# Substitutions in an antibody Fv directed at PqqD

The target is bacterial coenzyme PQQ synthesis protein D (PqqD).

Target sequence: MQTERLKTLAISDSGFIFDPSSGDTFNTNDIGIQIINLLKQGKDFNDIMDQLIEDYEVTENELEADLRDYIQTLKNYHMV

Starting Fv, numbered sequentially along each chain: VH: QVQLQESGPGLVKPSETLSLTCTVSGFPVYKVDWHWVRQAPGKGLEWLGVIDPLGDTEYNTPFTSRLTISVDTSKNQFSLKLSSVTAADTAVYYCARESQQAFDHWGQGTLVTVSS VL: EIVLTQSPDFQSVTPKEKVTITCRASQSVSDLLHWYQQKPDQSPKLLIKHASTLESGIPSRFSGSGSGTDFTLTINSLEAEDAATYYCQQSLSYPLTFGQGTKLEIK

Co-folded model of the target and the binder:
């Protein structure tokens, strides 16, 4: 999975995201911003799972499903 | 402790399909990207492709029509199939784990010879 | 495709000497350049990740530097066990690519 394009995104504190290269926009929440920031740091799926399972009261299965869905959204926008 | 082990036939006939399995122990296969890399005798390392936690694959350009990488999470394995092989496909095949974008664990490698 | 060119292809070196291997990328790879050691009949072993980060368990005589297109692997005081082939590898973009390798031998 390639994550270098995430460094070009414009991300507001409110979770508004703009990709200057495509013109695409989408909104995310605080967890979504955290996931993008971890991906920018070179963290993989496992590292993100470990970080988020500590930070939030969710089951591993719920977090895995949500993380997979979020990364799929990023892939659909060609951000990863 | 993470260990990777390649397995499969060491001899494959020309035009047939090369099939290898990497068995992963000590780490869940669904959590990171997994790669296949090969090395022809006396030659350098050649990246073949990757499968990610979402099951998406990327293949090196010469292999896009012949290569399939897949994962079986129930067995904690990922696999390589390379169709229509020739003598040019004779190599040692390695599976590798990606961590922080580098290959931090490798299998021992298995030699596959393509010969009549 | 990003081409990595290593120099030299081969070097014969006296123990205790400093060894420098270079890797030049055909376009910038930022710091996404990694170094591997491969001894005869063995799997590659990760030495350096992200241009300069020493992998756990690797002796401190190994170091890496560079960013963008020009990268260097240094062995400060060569030991006999360091006789191997060394590869750089970029992870910026698919297809992932390796340098052609640099073979080090002991005089």
């Amino acid at each position: 999975m390639q994550t270098e394009r995430l460094k070009t995104l414009a991300i507001s504190d409110s979770g508004f995201i703009f990709d200057p290269s495509s013109g695409d926009t989408f909104n995310t929440n605080d967890i979504g911003i955290q996931i993008i920031n971890l991906l920018k740091q070179g963290k993989d799926f496992n590292d993100i799972m470990d970080q988020l399972i500590e930070d939030y009261e969710v089951t591993e299965n719920e977090l895995e499903a949500d993380l997979r869905d979020y990364i799929q959204t990023l892939k659909n926008y060609h951000m990863v | 402790q993470v260990q990777l082990q390649e397995s499969g036939p060491g001899l494959v006939k020309p035009s047939e399909t090369l099939s290898l399995t990497c068995t992963v122990s000590g780490f869940p296969v669904y959590k990171v990207d997994w790669h296949w890399v090969r090395q022809a005798p006396g030659k350098g390392l050649e990246w073949l492709g990757v499968i990610d936690p979402l099951g998406d694959t990327e293949y090196n350009t010469p292999f896009t029509s012949r290569l399939t990488i897949s994962v079986d999470t129930s067995k904690n394995q990922f696999s390589l199939k390379l169709s229509s092989v020739t003598a040019a496909d004779t190599a040692v095949y390695y599976c590798a784990r990606e961590s922080q974008q580098a290959f931090d664990h490798w299998g021992q490698g298995t030699l596959v010879t393509v010969s009549s | 495709e990003i081409v990595l060119t290593q120099s030299p292809d081969f070097q014969s070196v006296t123990p205790k000497e400093k060894v420098t291997i270079t890797c030049r990328a055909s376009q910038s790879v930022s710091d996404l350049l990694h170094w591997y050691q491969q001894k005869p009949d063995q799997s590659p072993k990760l030495l350096i990740k992200h241009a300069s980060t020493l992998e756990s368990g690797i002796p401190s005589r190994f170091s890496g530097s560079g960013s963008g297109t020009d990268f260097t692997l240094t062995i400060n005081s060569l030991e006999a066990e360091d006789a191997a082939t060394y590869y750089c590898q970029q992870s910026l973009s698919y297809p992932l690519t390796f340098g052609q390798g640099t073979k080090l031998e002991i005089k």

All structures and outcomes here are computational predictions, not measurements, and real binding may differ.

## Step 1: VH Y30R

In the starting design, VH Tyr30 rests against target Glu64. With arginine in its place, predicted affinity rises, and this variant becomes the template, the design on which further substitutions are made. Arg30 keeps the packing and adds a salt bridge to the same glutamate, which probably explains the gain.

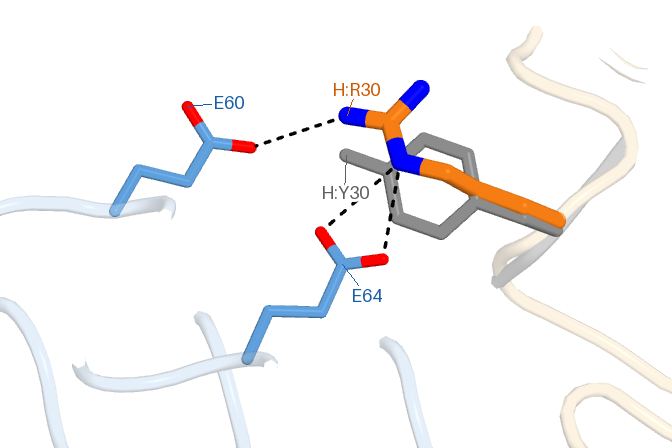
VH Y30R, with the old side chain in gray, the new one in orange and target Glu60 and Glu64 in blue. Only one of the repeated predictions is pictured each time, with dashes for its possible hydrogen bonds; the text follows the consensus of the predictions, so the two can differ.

## Step 2: VH D52M/L54N and VL Y94T

VH Asp52 pairs with target Lys75, and VH Leu54 lies against target Arg68, Ile71, Gln72 and Lys75. VL Tyr94 contacts target Gln2 and hydrogen-bonds to the Met1 backbone. When they become methionine, asparagine and threonine, predicted affinity falls sharply. The variant has no reliable pose, so the individual effects remain unclear.

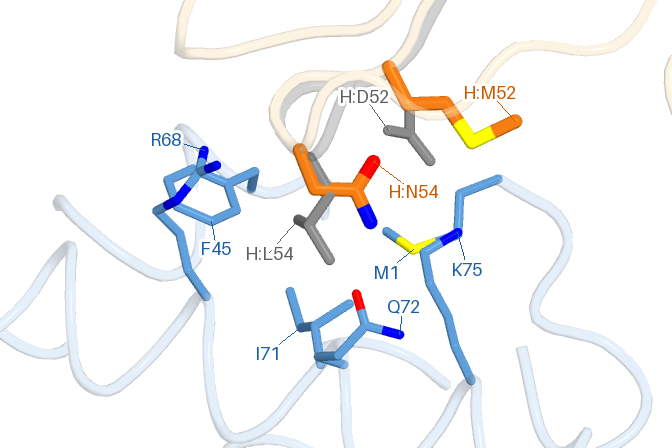
VH D52M/L54N overlaid on the template's pose, near target Arg68, Ile71, Gln72 and Lys75.

## Step 3: VL L32H/L92T/Y94T

VL Leu32 and Leu92 both touch target Glu4, the Leu92 backbone bonds to target Gln2, and VL Tyr94 engages target Met1 and Gln2. Introducing histidine and two threonines brings a large fall in predicted affinity. VL His32 hydrogen-bonds to target Glu4, but both threonines merely graze target Gln2. The lost packing seems to outweigh new hydrogen bonds here and nearby.

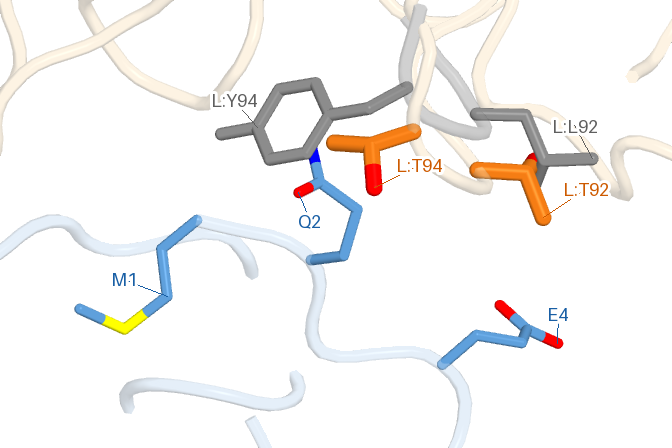
VL L92T/Y94T beside target Met1, Gln2 and Glu4.

## Step 4: VH L54E

Glutamate replaces VH Leu54, which covers the target helix from Arg68 to Lys75. Predicted affinity falls steeply, and no dependable pose emerges. Despite the basic residues nearby, burying a carboxylate against target Ile71 is probably costly.

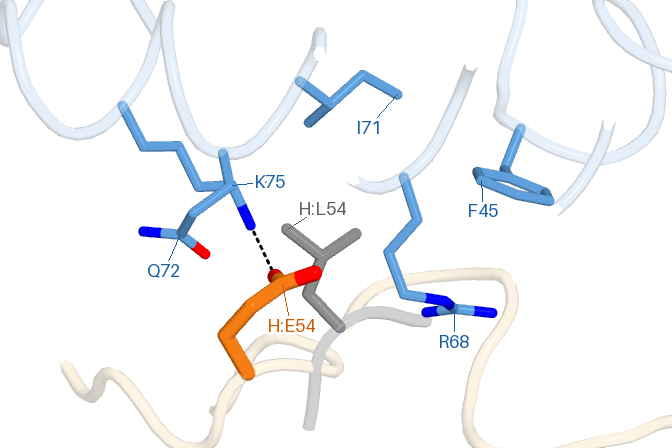
VH L54E with target Phe45, Arg68, Ile71, Gln72 and Lys75.

## Step 5: VH L54Y

The same helix-facing leucine becomes tyrosine. Again, predicted affinity falls sharply. VH Tyr54 retains the helix contacts and bonds to the backbone of target Arg68, but VH Pro53 loses target Phe45, VL Leu32 loses target Glu4, and VH Arg30 approaches the like-charged target Arg68. The larger ring may shift how the whole Fv sits.

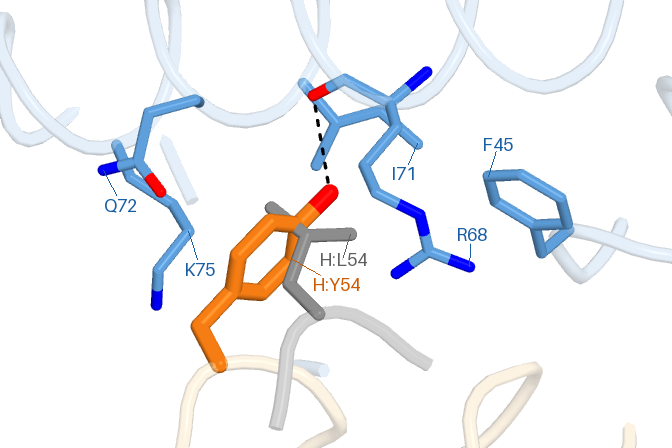
VH L54Y with target Phe45, Arg68, Ile71, Gln72 and Lys75.

## Step 6: VH E98S

VH Glu98, in only marginal contact with target Asp44, changes to serine. Predicted affinity falls. Serine is equally peripheral, while VL Leu32 loses target Glu4 and the VL Ser91 backbone gains a bond to target Gln2. The local contacts do not explain the fall, though the missing charge may matter.

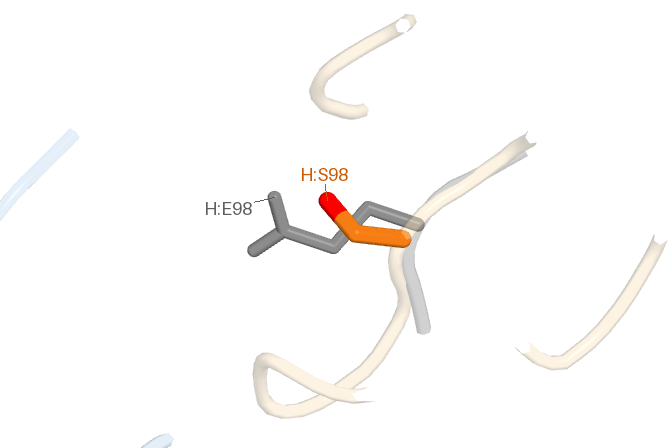
VH E98S, with no target residue close enough to draw.

## Step 7: VH V29I/R30N/P53F

VH Val29 has no consistent target contact, VH Arg30 pairs with target Glu64, and VH Pro53 touches target Phe45 while its backbone bonds to target Arg68. With isoleucine, asparagine and phenylalanine at these positions, predicted affinity falls. VH Phe53 additionally reaches target Met1 and Ile71, but position 30 loses its salt bridge, and VH Lys31 switches from target Glu60 to Glu64. Losing the arginine is a plausible cause, although it is not isolated.

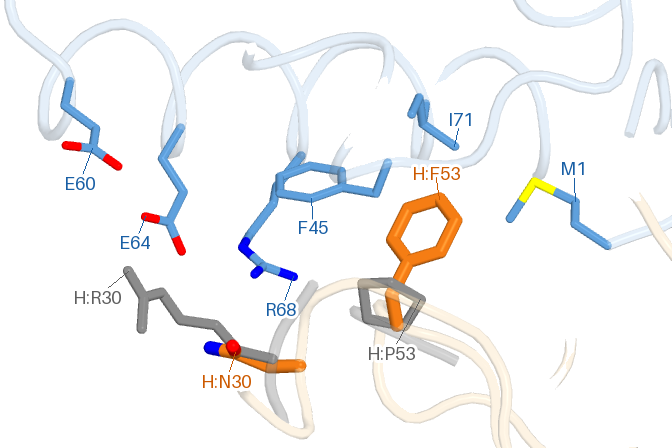
VH R30N/P53F among target Met1, Phe45, Glu64, Arg68 and Ile71.

## Step 8: VH E98D

Aspartate shortens VH Glu98, which brushes target Asp44. Predicted affinity is essentially unchanged, so the template keeps glutamate. The contact stays slight, and VH Gln100 gains a hydrogen bond to target Asp47. Set beside the serine result, this suggests that charge matters more than length here.

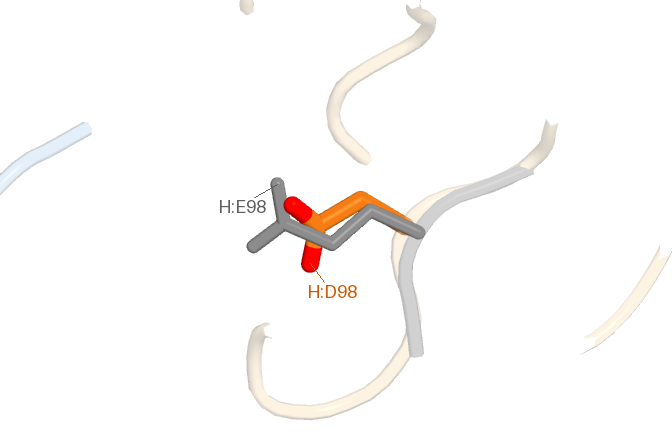
VH E98D, with no target residue within drawing range.

## Step 9: VH D33N

VH Asp33, which hydrogen-bonds to the backbone of target Met1, becomes its neutral amide. Predicted affinity falls a long way. Asn33 scarcely reaches the methionine, and VL Leu92 loses target Glu4. Because Met1 begins the modelled target chain, a carboxylate may suit its terminal amino group in a way that asparagine cannot.

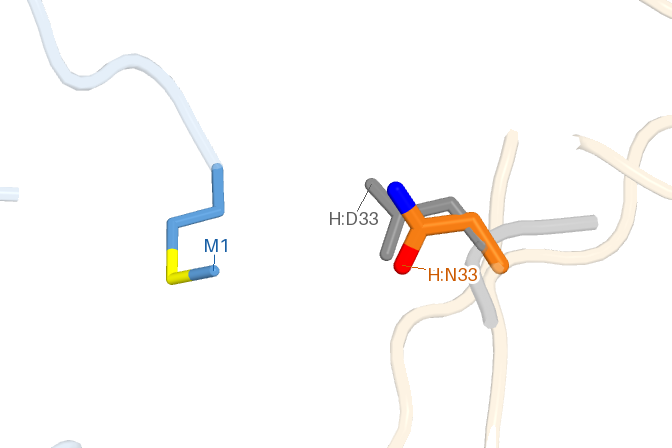
VH D33N beside target Met1.

## Step 10: VH L54R

Arginine takes the place of VH Leu54 against the target helix. The fall in predicted affinity is large, and the Fv cannot be placed with confidence. Repulsion from target Arg68 and Lys75 may contribute, but the glutamate and tyrosine results suggest a broader need for a nonpolar side chain of moderate size.

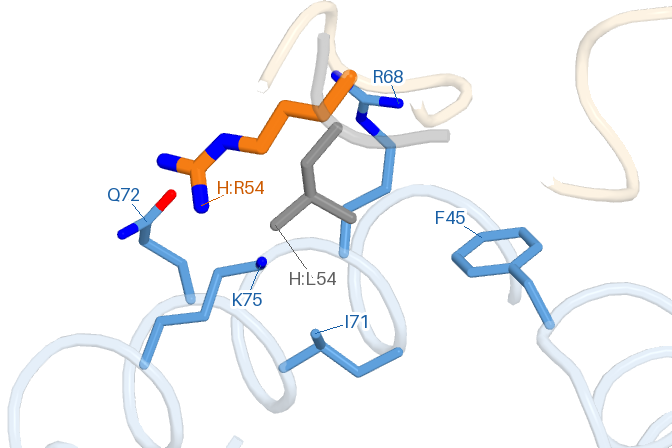
VH L54R overlaid on the template's pose, near target Arg68, Ile71, Gln72 and Lys75.

## Step 11: VL S93G

VL Ser93 lightly touches target Gln2 and is trimmed to glycine. Predicted affinity holds about level, and the substitution is not kept. Glycine makes the same faint contact, so the serine side chain probably contributes little.

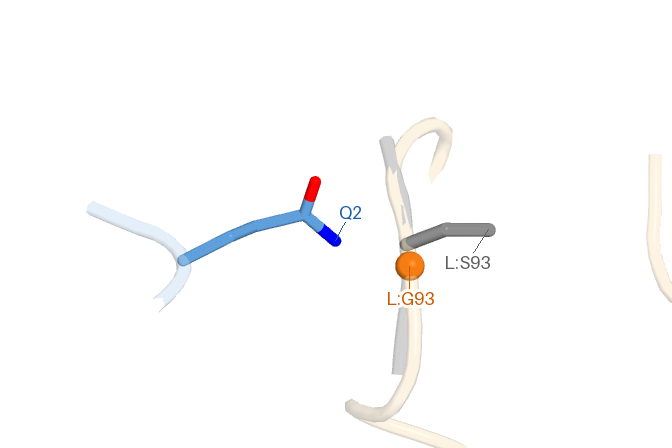
VL S93G beside target Gln2.

## Step 12: VH P28L/S99G/Q100E

VH Pro28 makes no lasting target contact, VH Ser99 skims target Asp44, and VH Gln100 skims target Gly42 and Asp44. On changing them to leucine, glycine and glutamate, predicted affinity falls. VH Glu100 now lies near the like-charged target Asp47, while the other two remain peripheral. Removing a proline and adding a glycine could loosen the loops, but no single cause can be assigned.

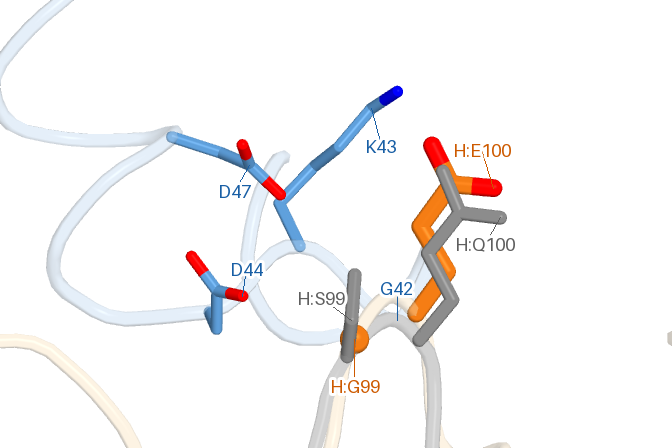
VH S99G/Q100E with target Gly42, Lys43, Asp44 and Asp47.

## Step 13: VH D33E/L54D/E98D

This step lengthens VH Asp33, the partner of target Met1, puts aspartate in place of the helix-packing VH Leu54, and shortens VH Glu98 near target Asp44. Predicted affinity falls heavily, leaving no trustworthy pose. E98D alone is neutral, so suspicion rests on the other two, particularly L54D given the result for L54E.

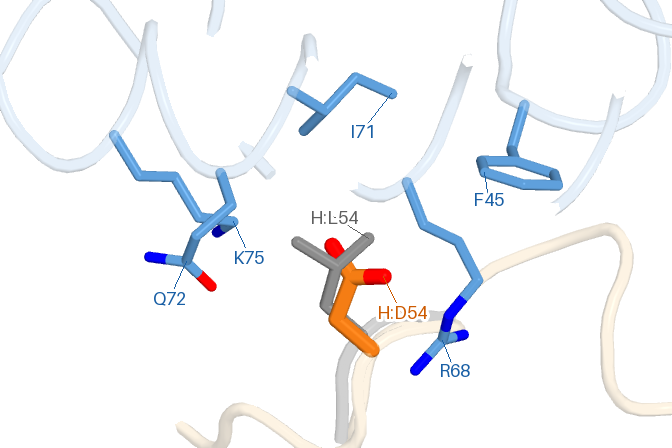
VH L54D overlaid on the template's pose, near target Arg68, Ile71, Gln72 and Lys75.

## Step 14: VH R30L/D52K and VL Y94S

VH Arg30 and Asp52 form salt bridges with target Glu64 and Lys75 respectively, and VL Tyr94 meets target Met1 and Gln2. With leucine, lysine and serine instead, predicted affinity falls far below the template's. The pose is uncertain, but removing both charge pairs and placing lysine near target Lys75 are likely liabilities.

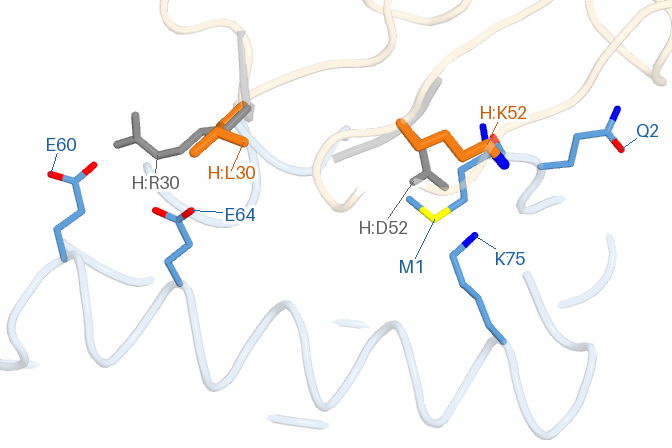
VH R30L/D52K overlaid on the template's pose, with target Glu60, Glu64 and Lys75.

## Step 15: VH S99R and VL L32F/Y94D

Arginine replaces VH Ser99 at the edge of target Asp44, phenylalanine replaces VL Leu32 on target Glu4, and aspartate replaces VL Tyr94 at target Met1 and Gln2. Predicted affinity falls sharply, even though VH Arg99 forms salt bridges with target Asp44 and Asp47. VL Phe32 moves to target Lys7, and VL Asp94 bonds to target Gln2 but loses Met1. The VL changes may outweigh the new bridges, although the contacts do not settle this.

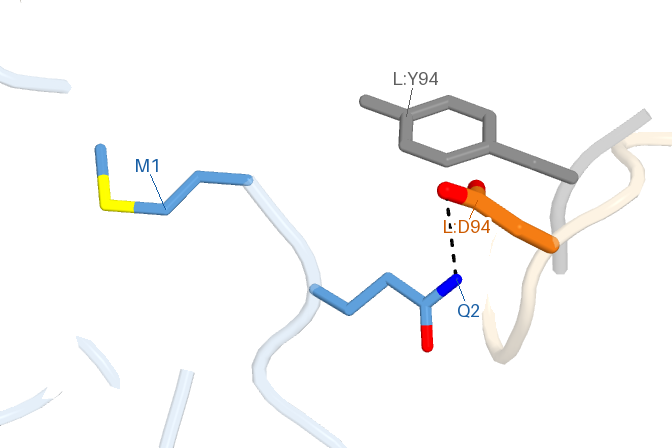
VL Y94D beside target Met1 and Gln2.

## Step 16: VH K31L

The template still carries only VH Y30R. Its VH Lys31 lies against target Phe45 and Asn46, shares a backbone hydrogen bond with the latter, and pairs with target Glu60. When leucine is substituted, predicted affinity rises, giving a new template. Leu31 gives up the salt bridge but preserves the rest. This site apparently values packing, which leucine can supply without the cost of partly burying a charge.

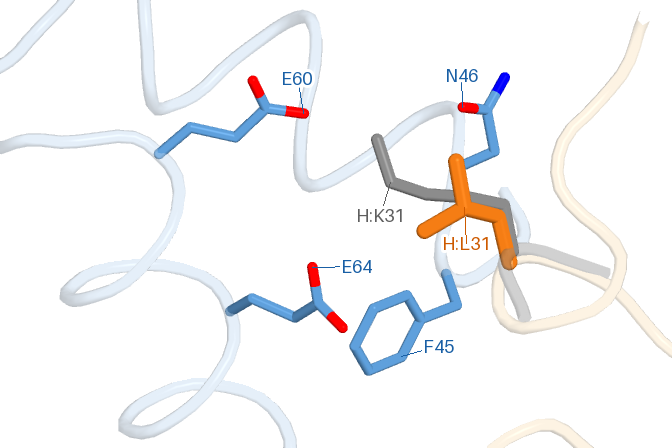
VH K31L with target Phe45, Asn46, Glu60 and Glu64.

## Step 17: VH V32I/P53V/Q100E

VH Val32 grazes target Asp44 and Asn46, VH Pro53 contacts target Phe45 and Arg68, and VH Gln100 sits loosely by target Gly42, Asp44 and Asp47. They become isoleucine, valine and glutamate. Predicted affinity rises, and all three enter the template.

VH Ile32 packs against target Asp44, and VH Val53 keeps the proline's contacts. VH Glu100 forms a salt bridge with target Lys43 and bonds through its backbone to target Asp44, though it lies near the acidic Asp47. VH Ser99 also bonds to target Asp44, and VH Glu98 gains a bond to target Met1 as VL Tyr94 loses one. A closer fit around target Asp44 may underlie the gain.

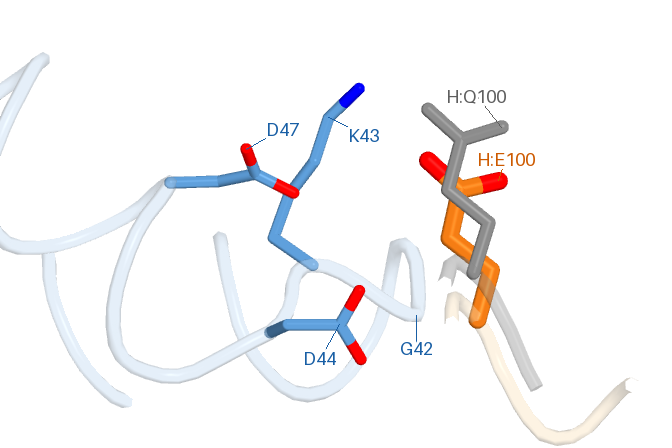
VH Q100E with target Gly42, Lys43, Asp44 and Asp47.

## Step 18: VH E100Q

VH Glu100, paired with target Lys43 and close to target Asp47, reverts to glutamine. Predicted affinity hardly moves, and the template retains glutamate. The salt bridge and the nearby repulsion both disappear, perhaps cancelling, while the backbone bond to target Asp44 persists. The gain in step 17 therefore probably comes from V32I, P53V or both.

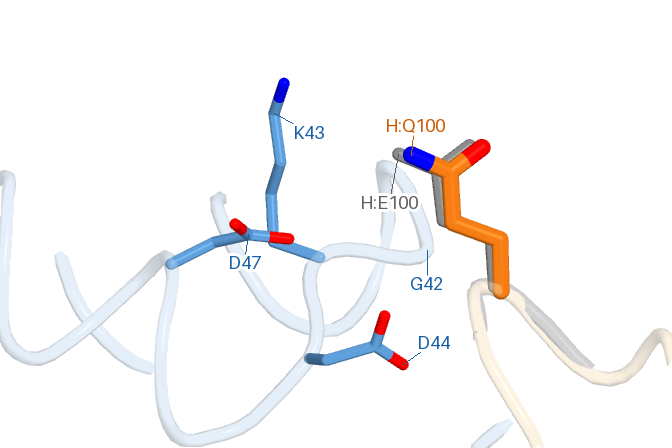
VH E100Q with target Gly42, Lys43, Asp44 and Asp47.

## The design with VH Y30R/K31L/V32I/P53V/Q100E

The best design combines steps 1, 16 and 17 and leaves VL unchanged. Its predicted affinity is far above that of the starting Fv, and its interface is modelled with confidence.

Final sequence: VH: QVQLQESGPGLVKPSETLSLTCTVSGFPVRLIDWHWVRQAPGKGLEWLGVIDVLGDTEYNTPFTSRLTISVDTSKNQFSLKLSSVTAADTAVYYCARESEQAFDHWGQGTLVTVSS VL: EIVLTQSPDFQSVTPKEKVTITCRASQSVSDLLHWYQQKPDQSPKLLIKHASTLESGIPSRFSGSGSGTDFTLTINSLEAEDAATYYCQQSLSYPLTFGQGTKLEIK

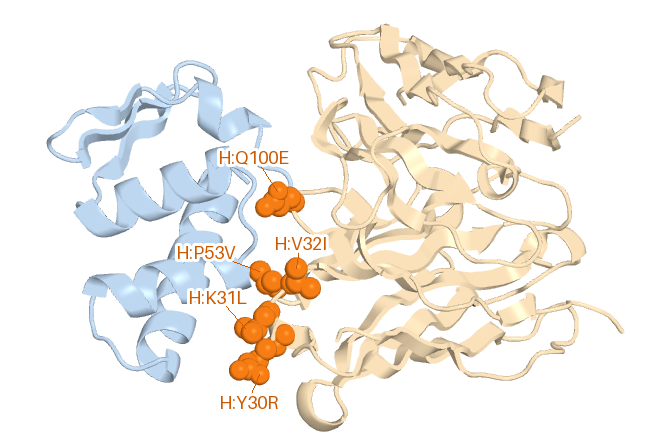
The whole final complex, with the target in pale blue, the Fv in pale orange and side chains that differ from the start as orange spheres.

## What PqqD wants from a binder

Along the target helix, the predictions favor leucine at VH 54, flanked by complementary charges: VH Arg30 for target Glu64, and VH Asp52 and Asp56 for target Lys75. Against target Asp44, Phe45 and Asn46 they favor aliphatic side chains, with leucine at VH 31 and, tested only together, isoleucine at VH 32 and valine at VH 53. At the start of the target chain, they favor aspartate at VH 33 and an acid at VH 98, and probably the bulk of VL Leu32, Leu92 and Tyr94 over target Gln2 and Glu4. VL 93 tolerates glycine, and VH 100 accepts glutamate or glutamine.

The clearest things to avoid are a charge or a tyrosine ring at VH 54 and neutralizing VH Asp33. Every combination that replaces VH Asp52 or VL Tyr94 also lowers predicted affinity sharply, although neither is changed alone. Extra salt bridges do not reliably help, so the predictions favor adding them only where the packing is preserved.